# Redesigning a minibinder against a Clostridia endonuclease

The target is an endonuclease from Clostridia, or possibly one domain of it.

Target sequence: MNKYFKKDNSYPNEAFIQFSIEKYFNDLGYEIDTLNQVDLIARKNDECWIVEAKGITSSVGLDFNTCLGQLIKSMKNDLSIYSIAVPKHIKYKRQCKLIPDYFRQLIKLHILLIDEKGDVTIIYPYDDISDKFLL

Starting binder sequence: MSELRERIVAALIRLLQDAFRYIEERREDGEEEGSEESDDEEDDYYDDDDDDEDYSLEDMIAFFYQALRDVLAD

Computed backbone of the complex, before any changes:
């Protein structure tokens, strides 16, 4: 009888998403900071990513809008790259598509998609949402 | 103040305006009774976000309105 719970690689929970983005930026040579109010800050040279991460819960729509609102509130300078990191999943595809293209472009919102392997795909502000979910 | 903040405020205002217009257009759907039955599943069946039952358009507006207030309060 095993008394230990195993939950660390349960895609698509938030812990999996958080681990995946930490590994992604670390593998690219960024310095990782997870001790701030945001879920991740990744720095390399003059580049700085500020990331909020969410997994799939029973309330994806609320979580997505809350995450986006928190990110917008944190947008204090134009030198950082602001992004949300979410599962590459149909529920989040629907949420991302609710946001007009012009809005993502104006605030320069980046979206990081994490698949079940932990691989990261970047949706740049001018990218087509649907195209990136097909990859 | 900053160029970034002005851009964020403009984006939020435009988003809210578009959302309110969308709601008003749906409220005005009954003015042409002669064309009322046109939605007999004609070919409006495309990938429409209206099928998302986890979130209402009004909830979305409330969140972005609060975001605008937060940005302006700085």
């Amino acid at each position: 009888m095993n008394k230990y719970f195993k939950k660390d690689n349960s895609y698509p929970n938030e812990a999996f998403i958080q681990f995946s983005i930490e590994k992604y930026f670390n593998d690219l040579g960024y310095e990782i900071d997870t001790l701030n109010q945001v879920d991740l800050i990744a720095r390399k040279n003059d580049e700085c990513w500020i990331v909020e991460a969410k997994g799939i819960t029973s309330s994806v729509g609320l979580d997505f809008n809350t995450c986006l609102g928190q990110l917008i509130k944190s947008m204090k300078n134009d030198l950082s790259i602001y992004s949300i990191a979410v599962p590459k999943h149909i529920k989040y595809k629907r949420q991302c598509k609710l946001i007009p293209d012009y809005f993502r472009q104006l605030i320069k919102l980046h979206i990081l998609l994490i698949d079940e392997k932990g691989d990261v795909t970047i949706i740049y502000p001018y990218d087509d949402i649907s195209d990136k979910f097909l990859l | 103040m900053s160029e970034l903040r002005e851009r964020i405020v403009a984006a939020l205002i435009r988003l809210l305006q578009d959302a309110f217009r969308y709601i008003e257009e749906r409220r005005e759907d009954g003015e042409e009774e002669g064309s009322e039955e046109s939605d007999d599943e004609e070919d409006d069946y495309y990938d429409d976000d209206d099928d998302d039952e986890d979130y209402s358009l009004e909830d979305m507006i409330a969140f972005f309105y609060q975001a605008l207030r937060d940005v302006l309060a700085d």

All structures and effects on binding described here are computed predictions, and none comes from a laboratory measurement.

## Round 1: Position 70

The binder receives valine in place of Asp70, a helix 2 residue that only grazes the target's Lys73. The substitution is predicted to be strongly deleterious, and the starting design remains the running best. The variant has no reliable placement on the target. An acid near Lys73 may supply useful attraction, although so slight a contact hardly explains so large an effect.

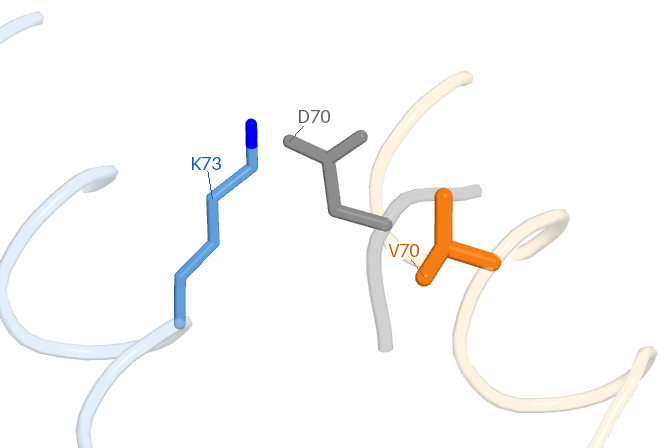
Valine in place of Asp70 near the target's Lys73, with the old side chain gray, the new one orange and target residues blue. Throughout, dashed lines are the polar contacts of just the one model drawn; the description keeps to bonds found in a majority of the models.

## Round 2: Position 7

Helix 1 takes phenylalanine in place of Arg7. The arginine forms a salt bridge with the target's Asp78, rests against its Leu106 and hydrogen bonds to that residue's backbone, while lying near the like charge of its Lys108.

The variant is expected to be a much weaker binder and is dropped. Its bound position is uncertain. Phenylalanine offers neither charge nor a side-chain hydrogen bond donor, a loss that probably outweighs any relief from repulsion.

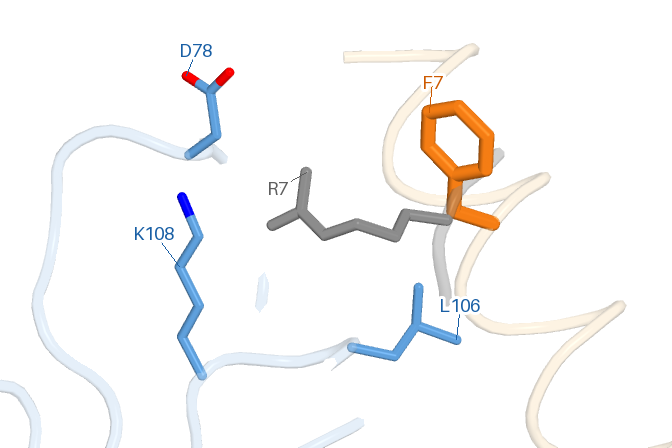
Phenylalanine in place of Arg7, with the target's Asp78, Leu106 and Lys108.

## Round 3: Positions 18 and 49

This round puts glutamate in place of Asp18, which hydrogen bonds from helix 1 to the target's Tyr102, and serine in place of Asp49, a loop residue with no lasting target contact. The modelled interface deteriorates, and neither is kept.

Glu18 retains the hydrogen bond and adds packing against Tyr102, while Ser49 stays unengaged. However, the binder's Leu12 and Phe64 lose touch with the target's Ile72 and Ile99, respectively, and its Arg14 loses a backbone hydrogen bond to Tyr102. The longer acid may shift the binder, but either substitution could be responsible.

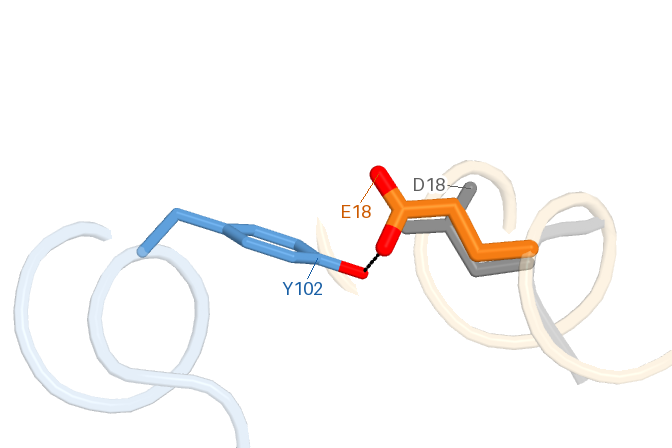
Glutamate in place of Asp18, beside the target's Tyr102.

## Round 4: Position 63

Helix 2 takes valine in place of Phe63, whose ring lies against the target's Leu62 and Asn65. The variant is predicted to bind more tightly and becomes the running best.

Val63 touches only Asn65. The binder's Asp70 now settles against the target's Lys73, while its Met60 and Phe64 part from the target's Leu98 and Ile99. A smaller side chain may let the helix seat more comfortably, even at the cost of some contacts.

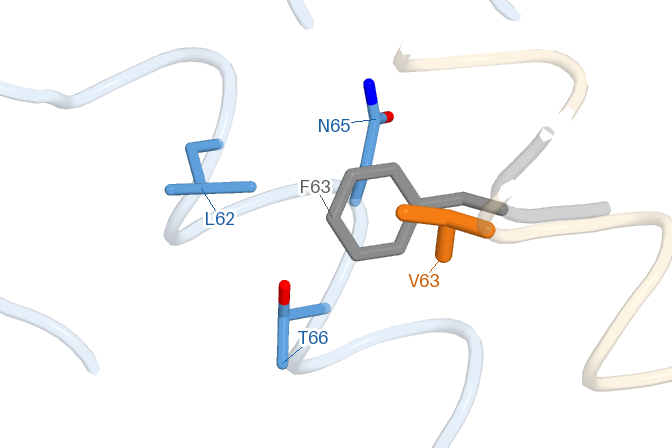
Valine in place of Phe63, with the target's Leu62, Asn65 and Thr66.

## Round 5: Positions 5, 7, 14 and 71

The binder receives leucine in place of both Arg5 and Arg7, asparagine in place of Arg14, and alanine in place of Val71. In helix 1, Arg5 has no regular partner, Arg7 pairs with the target's Asp78, and Arg14 contacts its Tyr102. Val71, in helix 2, brushes the target's Ile72.

The set is heavily disfavored by the calculation and is discarded. No dependable complex emerges. Losing Arg7 is a plausible cause, given round 2, but its share cannot be separated here.

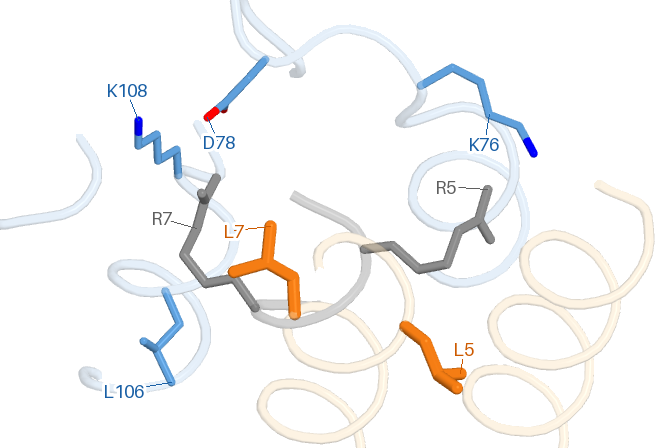
Leucine in place of Arg7 and Arg5, overlaid on the earlier pose near the target's Lys76, Asp78, Leu106 and Lys108.

## Round 6: Positions 8 and 56

Helix 1 takes lysine in place of Ile8, which touches the target's Met75, and helix 2 takes glutamine in place of Ser56, which has no steady partner. The pair is predicted to be beneficial, and both join Val63 in the running best.

Lys8 lies against the target's Ile72 and hydrogen bonds to the backbone of Ile72 and Met75. Gln56 hydrogen bonds to the target's Gln95 and touches its Leu98. Meanwhile, the binder's Leu4 leaves the target's Asp78, and its Asp74 loses a salt bridge to the target's Lys76. Both new side chains can pack with their stems and bond with their tips, which probably offsets these losses, though neither is tested alone.

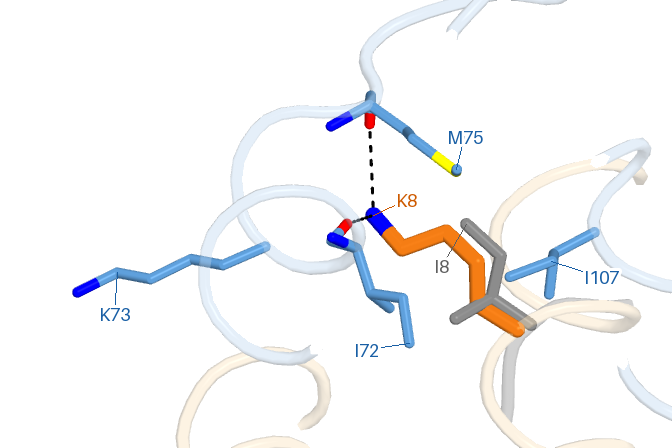
Lysine in place of Ile8, with the target's Ile72, Lys73, Met75 and Ile107.

## Round 7: Positions 14, 15, 56 and 70

The substitutions are phenylalanine in place of Arg14, lysine in place of Leu15, leucine in place of Gln56 and valine in place of Asp70. Arg14 contacts the target's Tyr102, and its helix 1 neighbor Leu15 covers the target's Pro100 and Phe103. Gln56 bonds to the target's Gln95, and Asp70 now forms a salt bridge with its Lys73.

The variant is predicted to bind far more weakly and is set aside. It cannot be placed with confidence. Val70 was already disfavored alone, and a charge at the nonpolar site of Leu15 may add to the penalty.

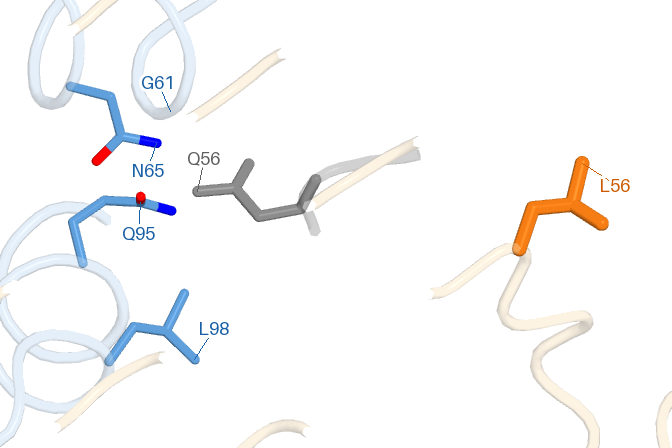
Leucine in place of Gln56, overlaid on the earlier pose near the target's Gly61, Asn65, Gln95 and Leu98.

## Round 8: Positions 4, 14, 15 and 70

Helix 1 takes lysine in place of Leu4, which rests on the target loop of Met75, Lys76 and Asn77. With it come tyrosine in place of Arg14, lysine in place of Leu15 and alanine in place of Asp70, at sites facing the target's Tyr102, Phe103 and Lys73, respectively.

The combination is predicted to be strongly deleterious, so the running best stands. New contacts cannot be assigned. As in round 7, a lysine at position 15 and the loss of the acid at 70 are reasonable suspects.

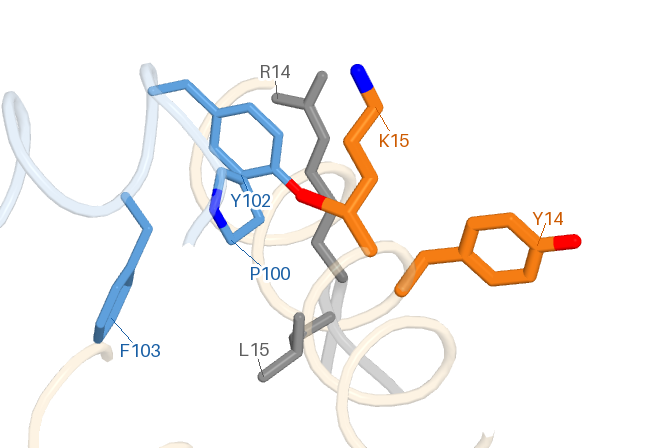
Lysine in place of Leu15 and tyrosine in place of Arg14, with the target's Pro100, Tyr102 and Phe103.

## Round 9: Positions 4, 12, 53 and 70

This round puts glutamine in place of both Leu4 and Asp70, glutamate in place of Leu12, and serine in place of Glu53. Leu12, in helix 1, nestles against the target's Ile72 and Phe103. Leu4 meets the target's Met75 loop and Asp70 its Lys73, while Glu53 in helix 2 has no lasting contact.

A much weaker binder is expected, and nothing is carried forward. The bound arrangement is unresolved. Burying an acid between hydrophobic residues is generally costly, so Glu12 may contribute.

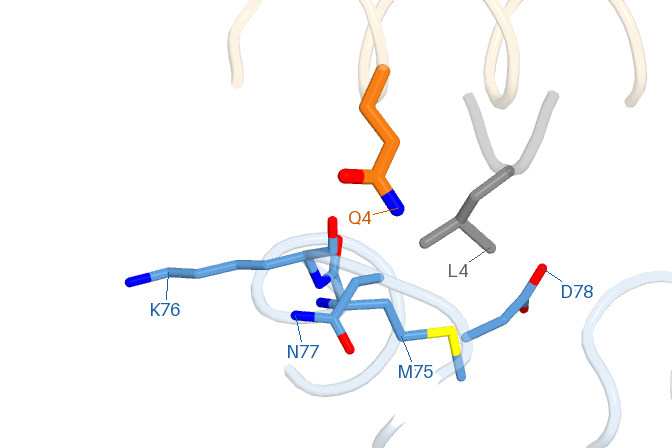
Glutamine in place of Leu4, overlaid on the earlier pose near the target's Met75, Lys76, Asn77 and Asp78.

## Round 10: Positions 7, 8, 14 and 56

The binder receives leucine in place of Arg7, arginine in place of Lys8, phenylalanine in place of Arg14 and glutamate in place of Gln56. Their target partners include, in order, Asp78, the backbone of Ile72 and Met75, Tyr102, and Gln95.

The calculation strongly disfavors the variant, leaving the running best unchanged. No trustworthy pose is found. Position 8 keeps its charge but position 7 does not, so the missing salt bridge is again a possible cause.

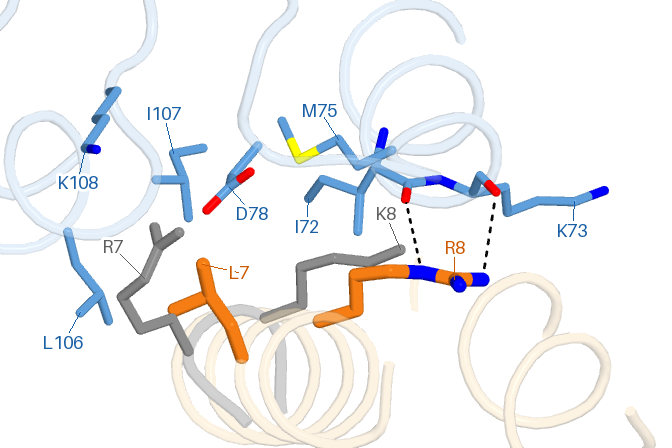
Arginine in place of Lys8 and leucine in place of Arg7, with target residues including Ile72, Met75, Asp78 and Leu106.

## Round 11: Positions 7 and 64

Phenylalanine goes in place of Arg7, the partner of the target's Asp78, and leucine in place of Phe64, which reaches from helix 2 to the target's Asn65, Leu68 and Phe103. Binding is predicted to be far weaker, and both are dropped. The binder finds no well-defined position. Phe7 had a similar effect alone, so little can be inferred about Leu64.

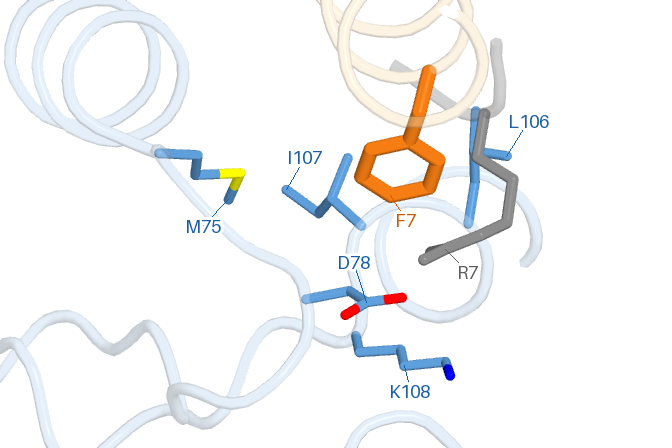
Phenylalanine in place of Arg7, with the target's Met75, Asp78, Leu106, Ile107 and Lys108.

## Round 12: Positions 11 and 14

Helix 1 takes serine in place of Ala11, which sits against the target's Phe103 and Leu106, and leucine in place of Arg14, beside the target's Tyr102. The pair is predicted to be highly deleterious and is not retained.

The complex is too uncertain to read. A hydroxyl may suit the nonpolar site poorly. Alternatively, Arg14 may matter: its replacement has so far always accompanied a large predicted loss, though never in isolation.

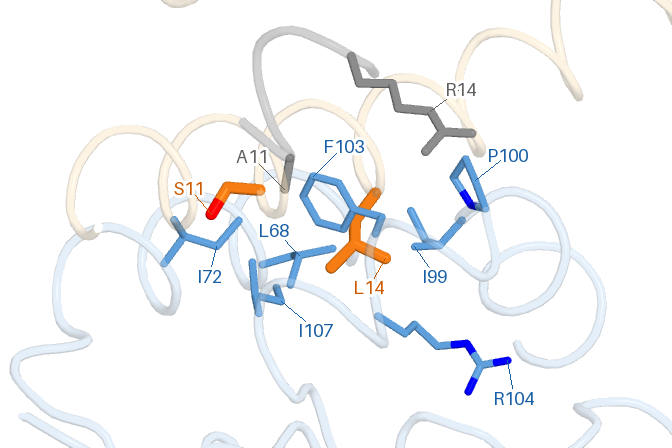
Serine in place of Ala11 and leucine in place of Arg14, overlaid on the earlier pose near target residues including Ile72, Pro100 and Phe103.

## Round 13: Position 18

The binder receives arginine in place of Asp18, the hydrogen bond partner of the target's Tyr102. The variant is expected to be a far weaker binder and is discarded. It has no reliable pose. Added bulk or reversed charge may be responsible, perhaps through repulsion from the binder's own Arg14, one helical turn away.

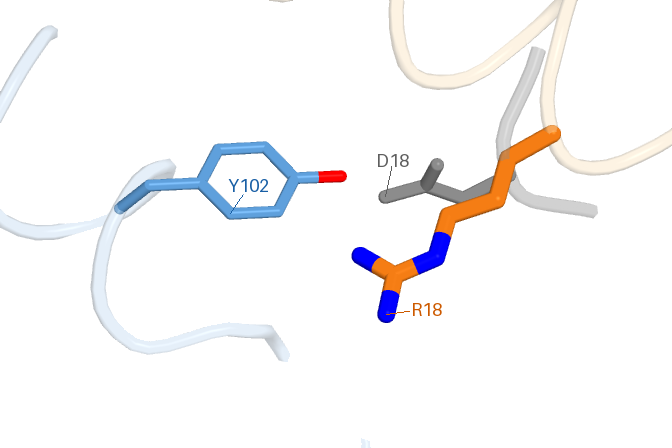
Arginine in place of Asp18, overlaid on the earlier pose beside the target's Tyr102.

## Round 14: Positions 15, 40, 59 and 64

The substitutions are phenylalanine in place of both Leu15 and Asp40, histidine in place of Asp59, and tyrosine in place of Phe64. Leu15 covers the target's Pro100 and Phe103, and Phe64 its Asn65, Leu68 and Phe103. Neither Asp40 in the loop nor Asp59 in helix 2 has a steady partner.

The modelled interface improves, and all four enter the running best. His59 lies against the target's Leu62 and Asn65 and hydrogen bonds to the latter. Phe15 keeps the leucine's contacts, Tyr64 keeps Leu68 and Phe103, and Phe40 remains unengaged. The binder's Met60 regains the target's Leu98, and its Arg7 touches the target's Lys108, although its Arg14 loses the backbone hydrogen bond to Tyr102. The histidine's contacts and fuller aromatic packing are plausible contributors, but no substitution can be credited alone.

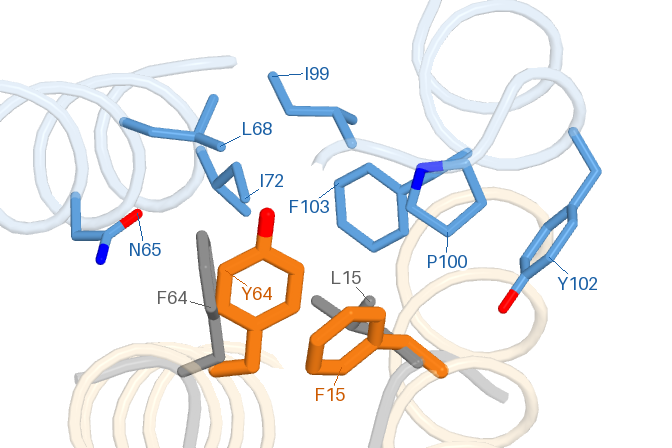
Tyrosine in place of Phe64 and phenylalanine in place of Leu15, with target residues including Asn65, Leu68, Pro100 and Phe103.

## Round 15: Positions 18 and 45

This round puts glutamate in place of Asp18, which bonds to the target's Tyr102, and methionine in place of Tyr45, a loop residue without lasting target contact. The pair is predicted to be neutral, and the running best stays.

Glu18 again keeps the hydrogen bond and adds packing, while Met45 finds no partner. Glutamate thus seems tolerable here, suggesting that the result of round 3 depended on Ser49 or on the surrounding sequence.

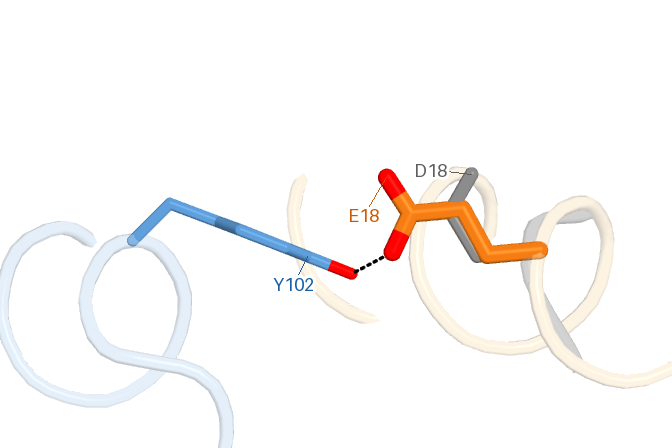
Glutamate in place of Asp18, with the target's Tyr102.

## Round 16: Positions 4, 7, 11 and 70

The binder receives isoleucine in place of Leu4, glutamate in place of Arg7, phenylalanine in place of Ala11 and asparagine in place of Asp70. On the target, the old residues meet the Met75 loop, Asp78, the Phe103 and Leu106 patch, and Lys73, respectively.

The set is sharply disfavored by the calculation and is dropped. No credible complex results. Glu7 would probably repel Asp78, and a ring may not fit where alanine sat, but these effects are not separated.

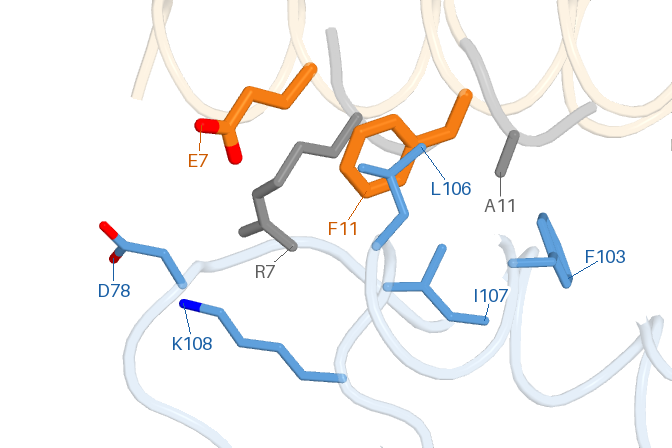
Phenylalanine in place of Ala11 and glutamate in place of Arg7, with target residues including Asp78, Phe103 and Leu106.

## Round 17: Positions 7, 15, 18 and 51

Helix 1 takes lysine in place of Arg7, methionine in place of Phe15 and alanine in place of Asp18, at sites facing the target's Asp78, Phe103 and Tyr102. The loop takes glutamate in place of Asp51, which grazes the target's Arg94. The variant is predicted to bind more weakly and is not kept.

Lys7 preserves the salt bridge but loses the target's Leu106 and Lys108. Met15 adds the target's Ile99 and Ala18 touches its Pro100, yet neither hydrogen bonds to Tyr102. Glu51 is unengaged. The target's Asn65 gains contact with the binder's Tyr64 while losing Val63 and its hydrogen bond with His59. The binder's Tyr22 reaches the target's Leu98, and its Leu12 leaves Phe103. The retained charge may explain why this decline is milder than those involving other Arg7 substitutions.

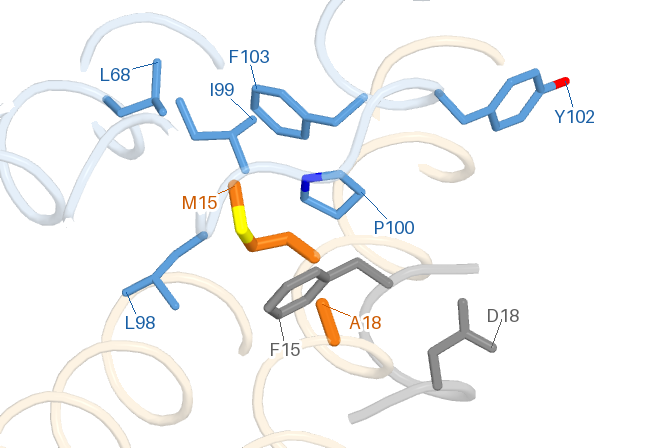
Methionine in place of Phe15 and alanine in place of Asp18, with target residues including Ile99, Pro100, Tyr102 and Phe103.

## Round 18: Position 8

Helix 1 takes proline in place of Lys8, which lies against the target's Ile72 and Met75 and hydrogen bonds to their backbone. The modelled interface deteriorates greatly, and Lys8 is retained.

Pro8 only skims the target's Ile72 and Ile107, and the binder's Arg7 loses its salt bridge. Proline cannot donate the lysine's hydrogen bonds and may also distort the helix, displacing its neighbor.

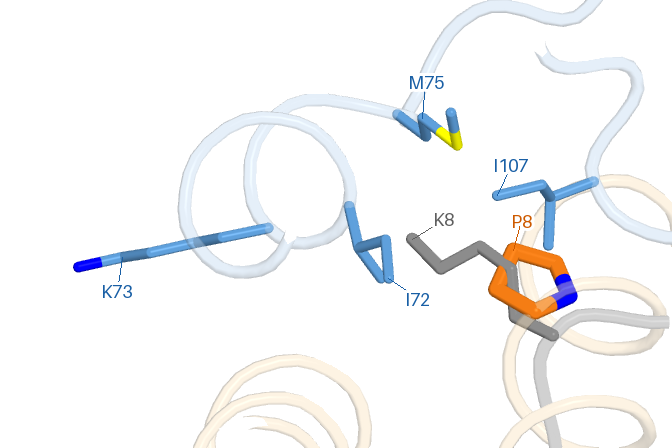
Proline in place of Lys8, with the target's Ile72, Lys73, Met75 and Ile107.

## The resulting design

The best design overall comes from round 14 and is predicted to bind far more tightly than the start. It carries Val63 from round 4, Lys8 and Gln56 from round 6, and Phe15, Phe40, His59 and Tyr64 from round 14.

Final binder sequence: MSELRERKVAALIRFLQDAFRYIEERREDGEEEGSEESDFEEDDYYDDDDDDEDYQLEHMIAVYYQALRDVLAD

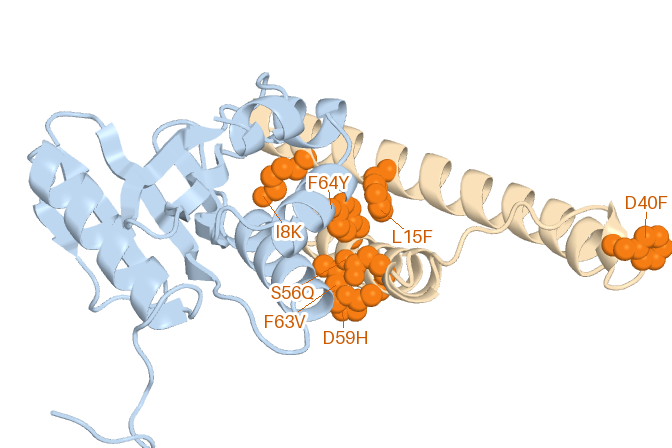
The final complex, with the target pale blue, the binder pale orange and side chains that differ from the start as orange spheres.

## What this target wants from a binder

On helix 1, the predictions favor arginine at position 7, for the target's Asp78 and Leu106, and lysine at 8, for the backbone of its Ile72 and Met75. Nonpolar residues line the same face: Leu4 on the target's Met75 loop, and a small Ala11 with larger Leu12 and Phe15 around the target's Phe103. Arg14 and an acid at 18 engage the target's Tyr102.

On helix 2, they favor valine over phenylalanine at 63 and aspartate at 70, near the target's Lys73. The best design also places Gln56 and His59 for hydrogen bonds to the target's Gln95 and Asn65, Met60 against its Leu98, and an aromatic ring at 64 against its Leu68 and Phe103.

Single substitutions argue most directly against phenylalanine at 7, proline at 8, arginine at 18 and valine at 70. The predictions also disfavor designs with charge at 12 or 15, a polar or bulky residue at 11, or a replacement for Arg14, but those lessons rest on combined substitutions and are less certain.